User: Which surface of the chemotaxis protein CheW from Gluconobacter wancherniae does this minibinder cover?
Target: MEKVLIFTVGSQTYALDAACISEIRGKIQPTPLPGSPKEILGIINIRGKIFPVIDLGVRLSSDVVGEKKVIIIVESKEKSIGILVDNVSDIEDSSKFTLQNLPSTTPKNIQNLVTAIMSEGDRMIFFLEAEKIISEIAAV
Starting binder: PEEDLEDFILSLVTDSGQSPIDWEAVDEFFRRARSPEVRRRLREFLESLRDVLPFMSPRGREIFRRFEEMLRALQ

Backbone model:
Amino acid sequence: MEKVLIFTVGSQTYALDAACISEIRGKIQPTPLPGSPKEILGIINIRGKIFPVIDLGVRLSSDVVGEKKVIIIVESKEKSIGILVDNVSDIEDSSKFTLQNLPSTTPKNIQNLVTAIMSEGDRMIFFLEAEKIISEIAAV
Amino acid sequence: PEEDLEDFILSLVTDSGQSPIDWEAVDEFFRRARSPEVRRRLREFLESLRDVLPFMSPRGREIFRRFEEMLRALQ
């Protein structure tokens, strides 16, 4: 991992490995899928390719409703999904951050997707593993 | 053109209702899908749509399978 994409969901800041990102789009209204879990908003069609879209704020139980303006398309092992987030900030070198373990008291729903805290001075950023998000969606 | 055919498939597999399938519209769909290039694009679209099968209703999954079978039969 060399670079990370920094983005926000509610009051929290997250990062993804930039190598997993195939596209960043402004929000497209997903087509709802009846009976899907609440965090699955539906599907979008981008030039004939279908992506399920997960509302990351709902999945992580964010207490602040954000603007939900951006969909990040991530890919791992030939599988792709859309992740709805509030805003995307920047791409930064991962080397500027110190990795820290999550506290043992971290809620389980967060531990399932966030594998580390990335810190730089007063900045604390939750590192999300794209593979974990994609695997969770694929495990139906 | 191909977007219309893709939208047709999506409308059927994502329909939350219990309405009968309009088989005349399905027949028209396959008349328009006779071109090898159109068939190739639709097969690629269905492969992409397969990734969301687990989130479809049982009705949506059955409709998807029928489109998959029909396009395969046009080989």

Advisor: It covers a largely nonpolar patch: strands bearing the target's I43, N45, I50 and P52, a loop with T31, L33 and P34, and the end of the chain around I137 and V140. The binder meets it mainly with its first and third helices. All structures here, and all verdicts on whether binding rises, falls or holds, are computed rather than measured.

User: The opening round mutates the binder with E6H. What happens?

Advisor: Predicted affinity is about unchanged, so the starting design stays. In the binder's first helix, E6 hydrogen-bonds to the target's N45, whereas histidine only grazes N45 and G48. That bond seems to contribute little.

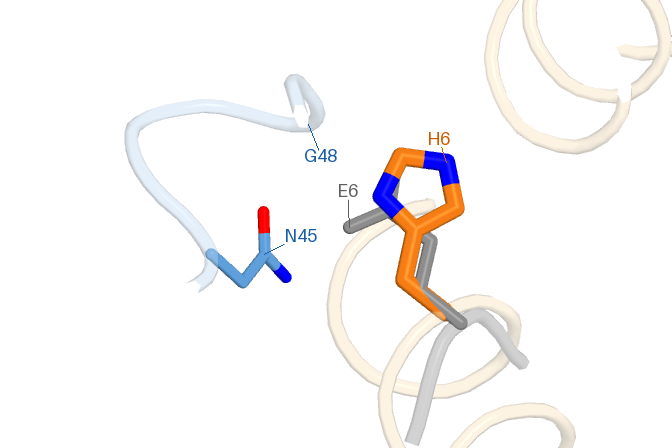
E6H beside the target's N45 and G48, with the old side chain gray, the new one orange and target residues blue. Each close-up shows one of several predicted models, with close polar atoms joined by dashes; a bond that most other predictions lack is treated as absent in the text.

User: What does L10N do?

Advisor: It gives a poorer predicted binder. L10, in the first helix, lightly touches the target's I43, N45 and I50, and with asparagine no reliable binding pose emerges. A polar amide may be a bad match for those isoleucines.

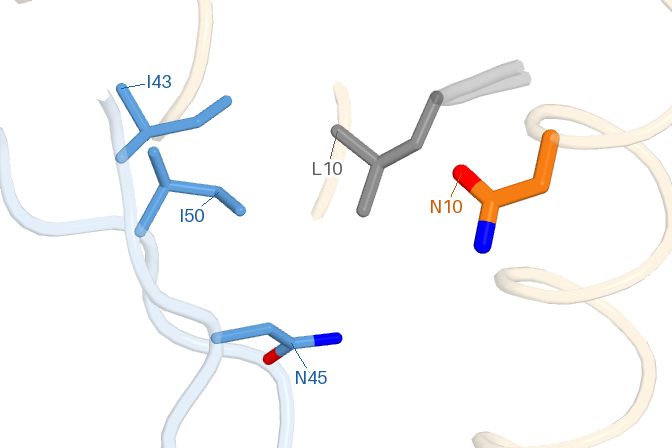
L10N, laid onto the earlier design's pose, near the target's I43, N45 and I50.

User: And V52A?

Advisor: The modelled interface deteriorates. V52, in the binder's third helix, nestles against the target's I43, I50 and P52, while the alanine variant cannot be placed with confidence. Alanine is probably too small to fill this hydrophobic spot.

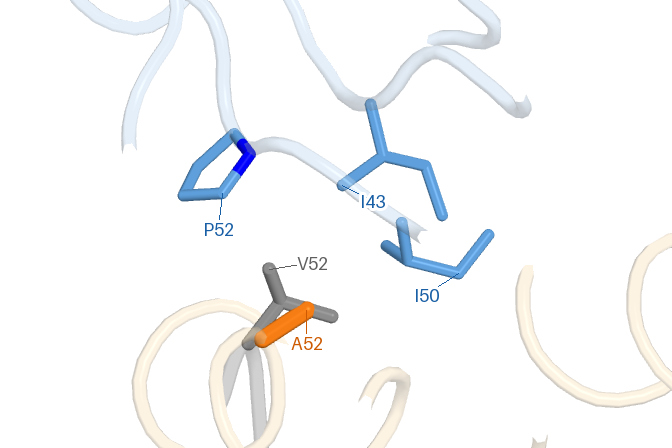
V52A with the target's I43, I50 and P52.

User: How does L10R fare?

Advisor: It is expected to be a weaker binder. Leucine's light contact with the target's I43, N45 and I50 gives way to an uncertain pose. Together with asparagine, this suggests that polar or charged groups are unwelcome here.

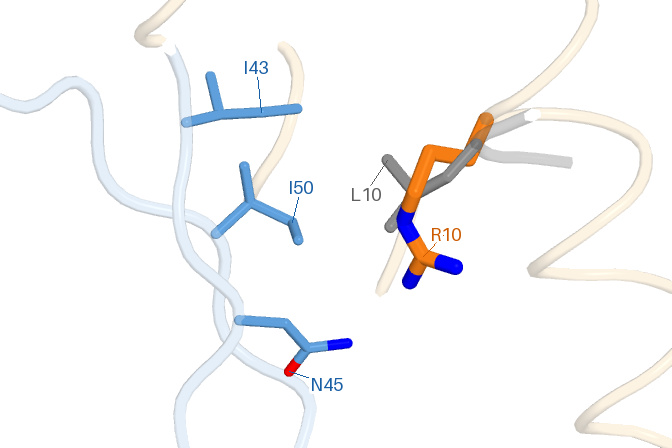
L10R with the target's I43, N45 and I50.

User: What about L10M, S16A, F45Y and L49E together?

Advisor: The combination is inferior by the score. Originally the binder's L10 brushes the target's strands, S16 rests on P34, F45 on G48 and I50, and L49 on I50. The variant has no dependable pose. Putting a charge beside I50 with L49E could be costly, but no single mutation can be blamed.

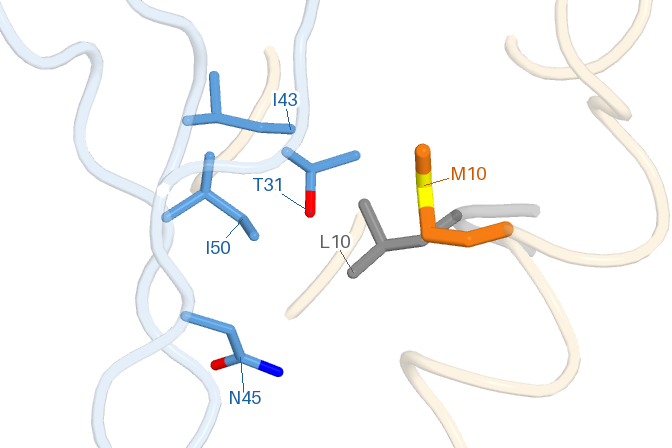
L10M, laid onto the earlier design's pose, near the target's T31, I43, N45 and I50.

User: What comes of E6D?

Advisor: The modelled interface is about as good as before, and the starting design is kept. The shorter aspartate keeps the charge but loses the hydrogen bond to the target's N45, only skimming N45 and G48. Again the bond looks dispensable.

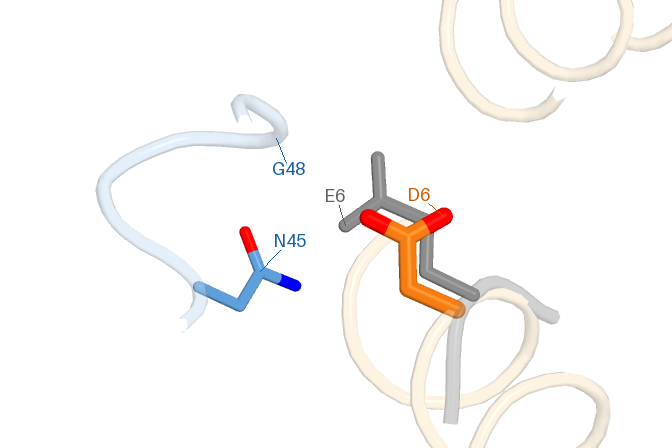
E6D with the target's N45 and G48.

User: Suppose the round combines L10Q, T14Q, F45L and L49F.

Advisor: Predicted affinity decreases. In the starting design, the binder's T14 lies against the target's T31 and L33, while L10, F45 and L49 gather around I50. With the mutations, the binder's placement becomes uncertain. Added polarity in the first helix or reshaped packing in the third could be responsible.

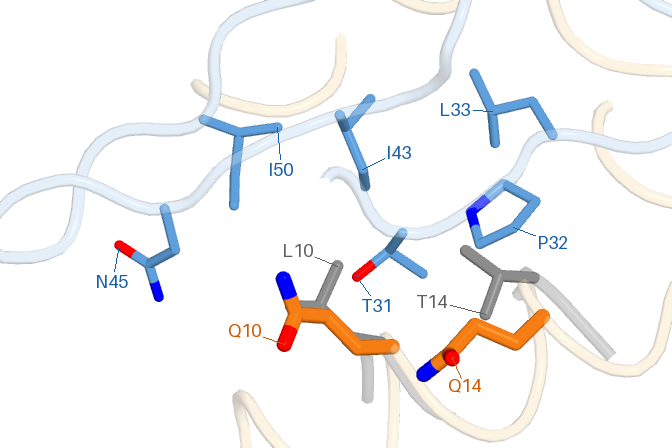
T14Q and L10Q with the target's T31, P32, L33, I43, N45 and I50.

User: And T14M, S16M, F45Y and S48W?

Advisor: That set makes a poorer predicted binder. The binder's T14 and S16 normally meet the target's loop and F45 covers G48 and I50, while S48 sits against K49 and I50 and hydrogen-bonds to the I50 backbone. No trustworthy pose remains. Every replacement is larger, so crowding is plausible, though their effects cannot be separated.

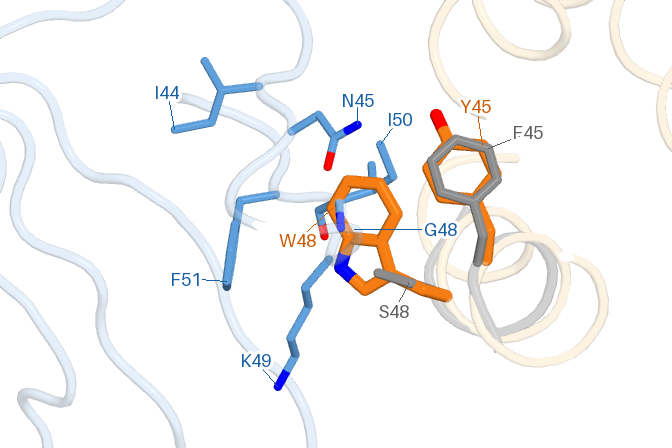
S48W and F45Y, laid onto the earlier design's pose, near the target's I44, N45, G48, K49, I50 and F51.

User: What is the effect of F55L?

Advisor: The modelled interface improves, making this the best design so far. In the binder's third helix, F55 contacts the target's L33, P37, I40, I137 and V140, and leucine retains just L33 and V140. The smaller side chain may settle more easily into this nonpolar patch, but the contacts alone do not explain the gain.

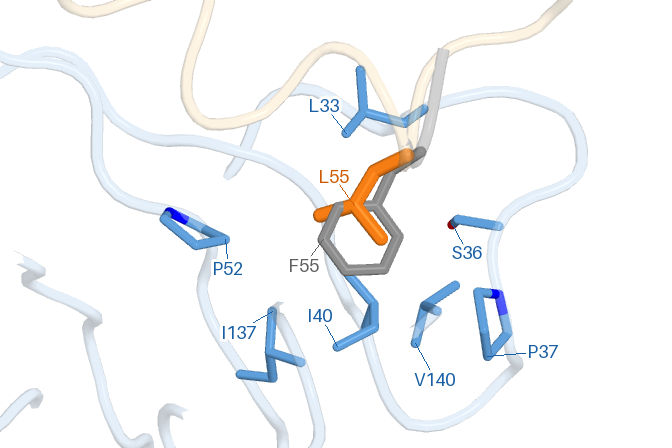
F55L with the target's L33, S36, P37, I40, P52, I137 and V140.

User: With that carried forward, how does F45L do?

Advisor: By the score, it is inferior to the best design so far. The binder's F45 here spreads across the target's N45, G48 and I50, but leucine reaches only I50. Glycine leaves the target's backbone exposed, and a broad, flat ring probably covers it better.

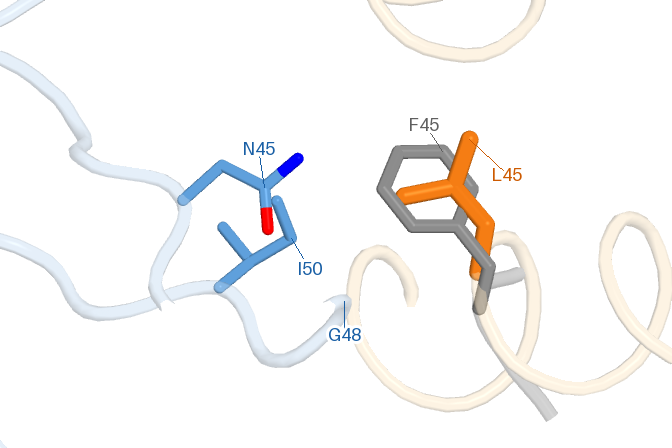
F45L with the target's N45, G48 and I50.

User: What about P54I?

Advisor: Predicted affinity decreases sharply. P54, in the binder's third helix, makes only glancing contact with the target's V140, and the isoleucine variant has no convincing pose. So faint an original contact does not account for so large a drop.

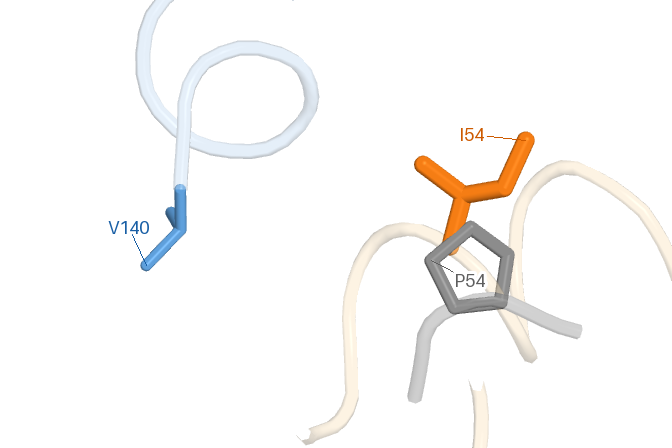
P54I beside the target's V140.

User: And P54H?

Advisor: This one is expected to be a stronger binder, and becomes the best design so far. Where proline hardly reaches the target's V140, histidine lies against A138 and V140 and hydrogen-bonds to the backbone of I137. Its ring can both pack and donate a hydrogen bond, which may explain why it suits a position that isoleucine does not.

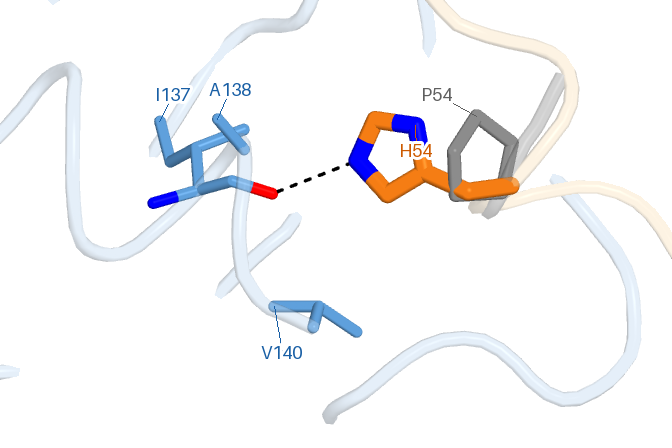
P54H with the target's I137, A138 and V140.

User: Building on that, what do D4A, L10I, E44D and R59H do?

Advisor: Together they yield a better predicted binder, and all are carried forward. The binder's L10, by now resting on the target's I50, becomes an isoleucine that also reaches T31 and N45. Binder positions 4, 44 and 59 have no lasting target contact before or after. A branched, nonpolar side chain fitting more snugly is a plausible cause, but L10I is not tested alone, and the others could act through the fold or overall charge.

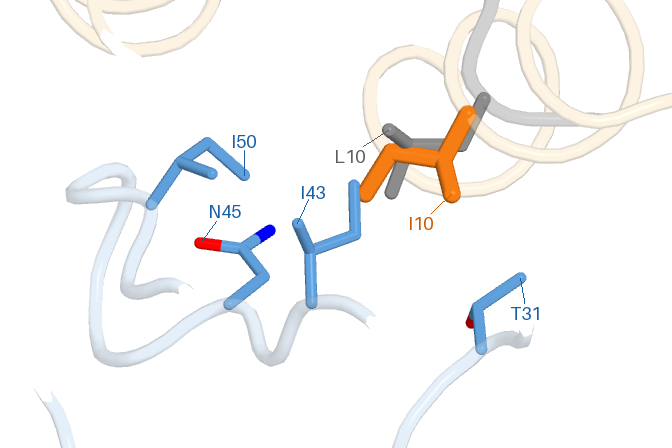
L10I with the target's T31, I43, N45 and I50.

User: How does S57T compare?

Advisor: It is roughly level by the score and is not adopted. S57, in the loop after the binder's third helix, just grazes the target's P34. Threonine keeps the hydroxyl and presses more fully against that proline, with no evident benefit.

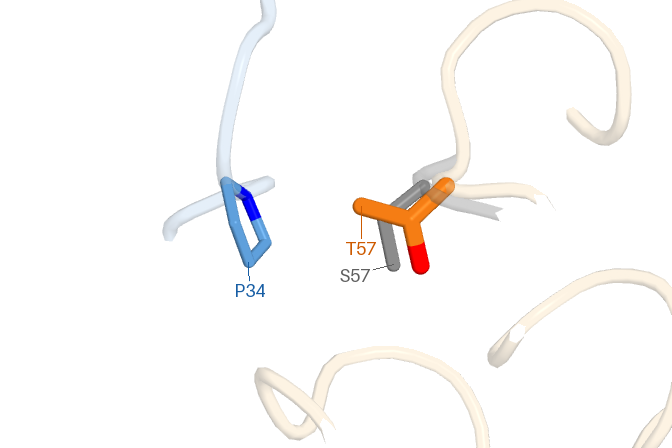
S57T beside the target's P34.

User: What about S57A?

Advisor: The modelled interface deteriorates greatly. Serine's faint contact with the target's P34 is replaced by a hydrogen bond between the two backbones. The binder's L55 gains contact with the target's I137, and its M56 with L33 and P34, while its T14 loses L33. Since threonine is tolerated, the hydroxyl may help shape the binder's loop, perhaps by capping the next helix. The added contacts evidently do not compensate.

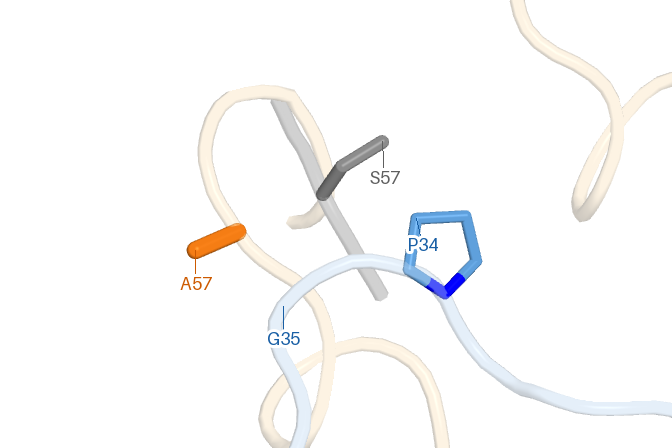
S57A with the target's P34 and G35.

User: What happens with S48M?

Advisor: It is expected to be a much weaker binder. Methionine lies against the target's K49 and I50 but loses serine's hydrogen bond to the I50 backbone. The binder's E6 also loses its bond to N45, and its F45 comes off G48. A small hydroxyl side chain probably lets the third helix sit close to the strand, which fits the poorer result of the set containing S48W too.

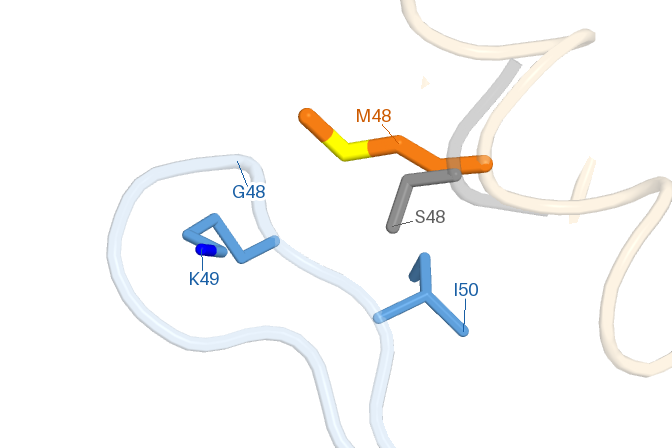
S48M with the target's G48, K49 and I50.

User: And E6Q?

Advisor: Predicted affinity holds about steady, so E6 stays. Glutamine preserves the hydrogen bond to the target's N45 without the negative charge. Taken with histidine and aspartate, it suggests that neither charge nor bond matters much here.

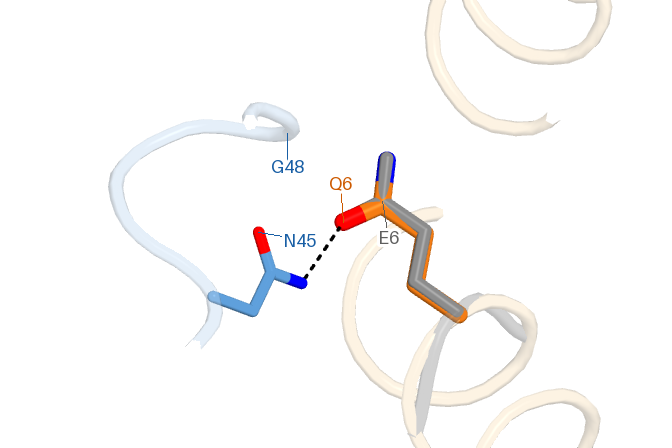
E6Q with the target's N45 and G48.

User: What results from P1N, D15Q, S19Q and M56F?

Advisor: The variant is a comparable predicted binder and is not taken up. All are in loop regions of the binder. Positions 1 and 19 make no steady target contact either way, and position 15 still only skims the target's P34. F56 settles on L33 and I43, where methionine merely brushes L33, but the binder's I10 loses I50 and its V52 loses I43 and I50. The new packing may simply offset what is lost.

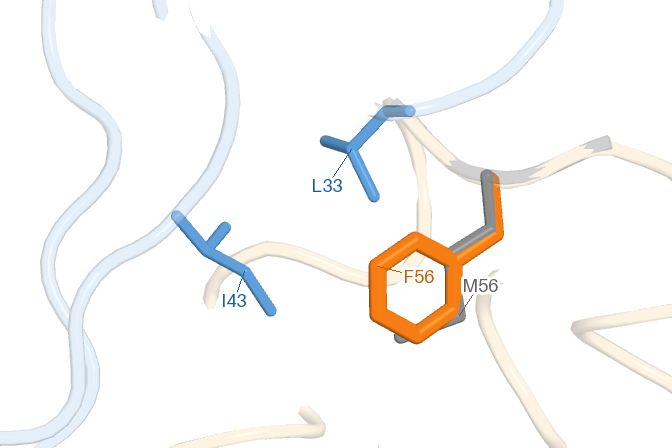
M56F with the target's L33 and I43.

User: Which design is best overall?

Advisor: The one carrying D4A, L10I, E44D, P54H, F55L and R59H. It is far superior to the start by the score, and its interface is predicted with confidence.
Final binder: PEEALEDFIISLVTDSGQSPIDWEAVDEFFRRARSPEVRRRLRDFLESLRDVLHLMSPHGREIFRRFEEMLRALQ

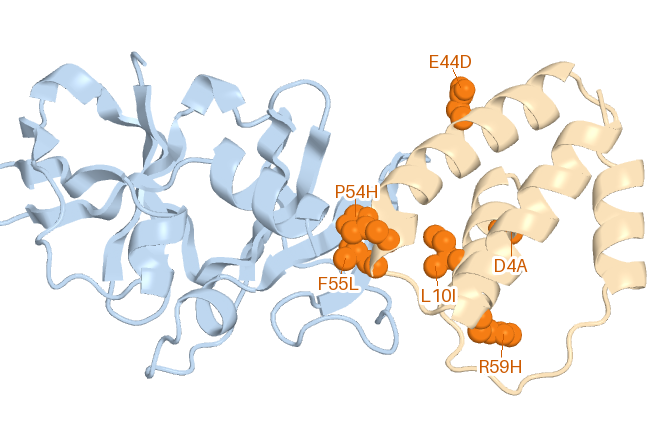
The final complex, with the target pale blue, the binder pale orange and side chains that differ from the start as orange spheres.

User: So what does this target want from a binder?

Advisor: The predictions favor close nonpolar packing around the target's I50, supplied by the binder's I10, F45, L49 and V52. Position 45 does better with an aromatic ring than with leucine, and position 52 with valine than with alanine. Beside them, the binder's small S48 hydrogen-bonds to the I50 backbone.

Toward the target's chain end, they favor histidine at binder position 54, bonding to the I137 backbone, and leucine over phenylalanine at 55, against L33, I40 and V140. The binder's T14 covers the target's T31 and L33, though it is never varied alone. Binder position 57 accepts serine or threonine, and position 6 tolerates several polar residues.

In the binder, the predictions argue against polar or charged side chains at 10, bulk at 48, isoleucine at 54 and removing the hydroxyl at 57. Extra contacts are no guarantee of higher predicted affinity, particularly when existing ones are lost along the way.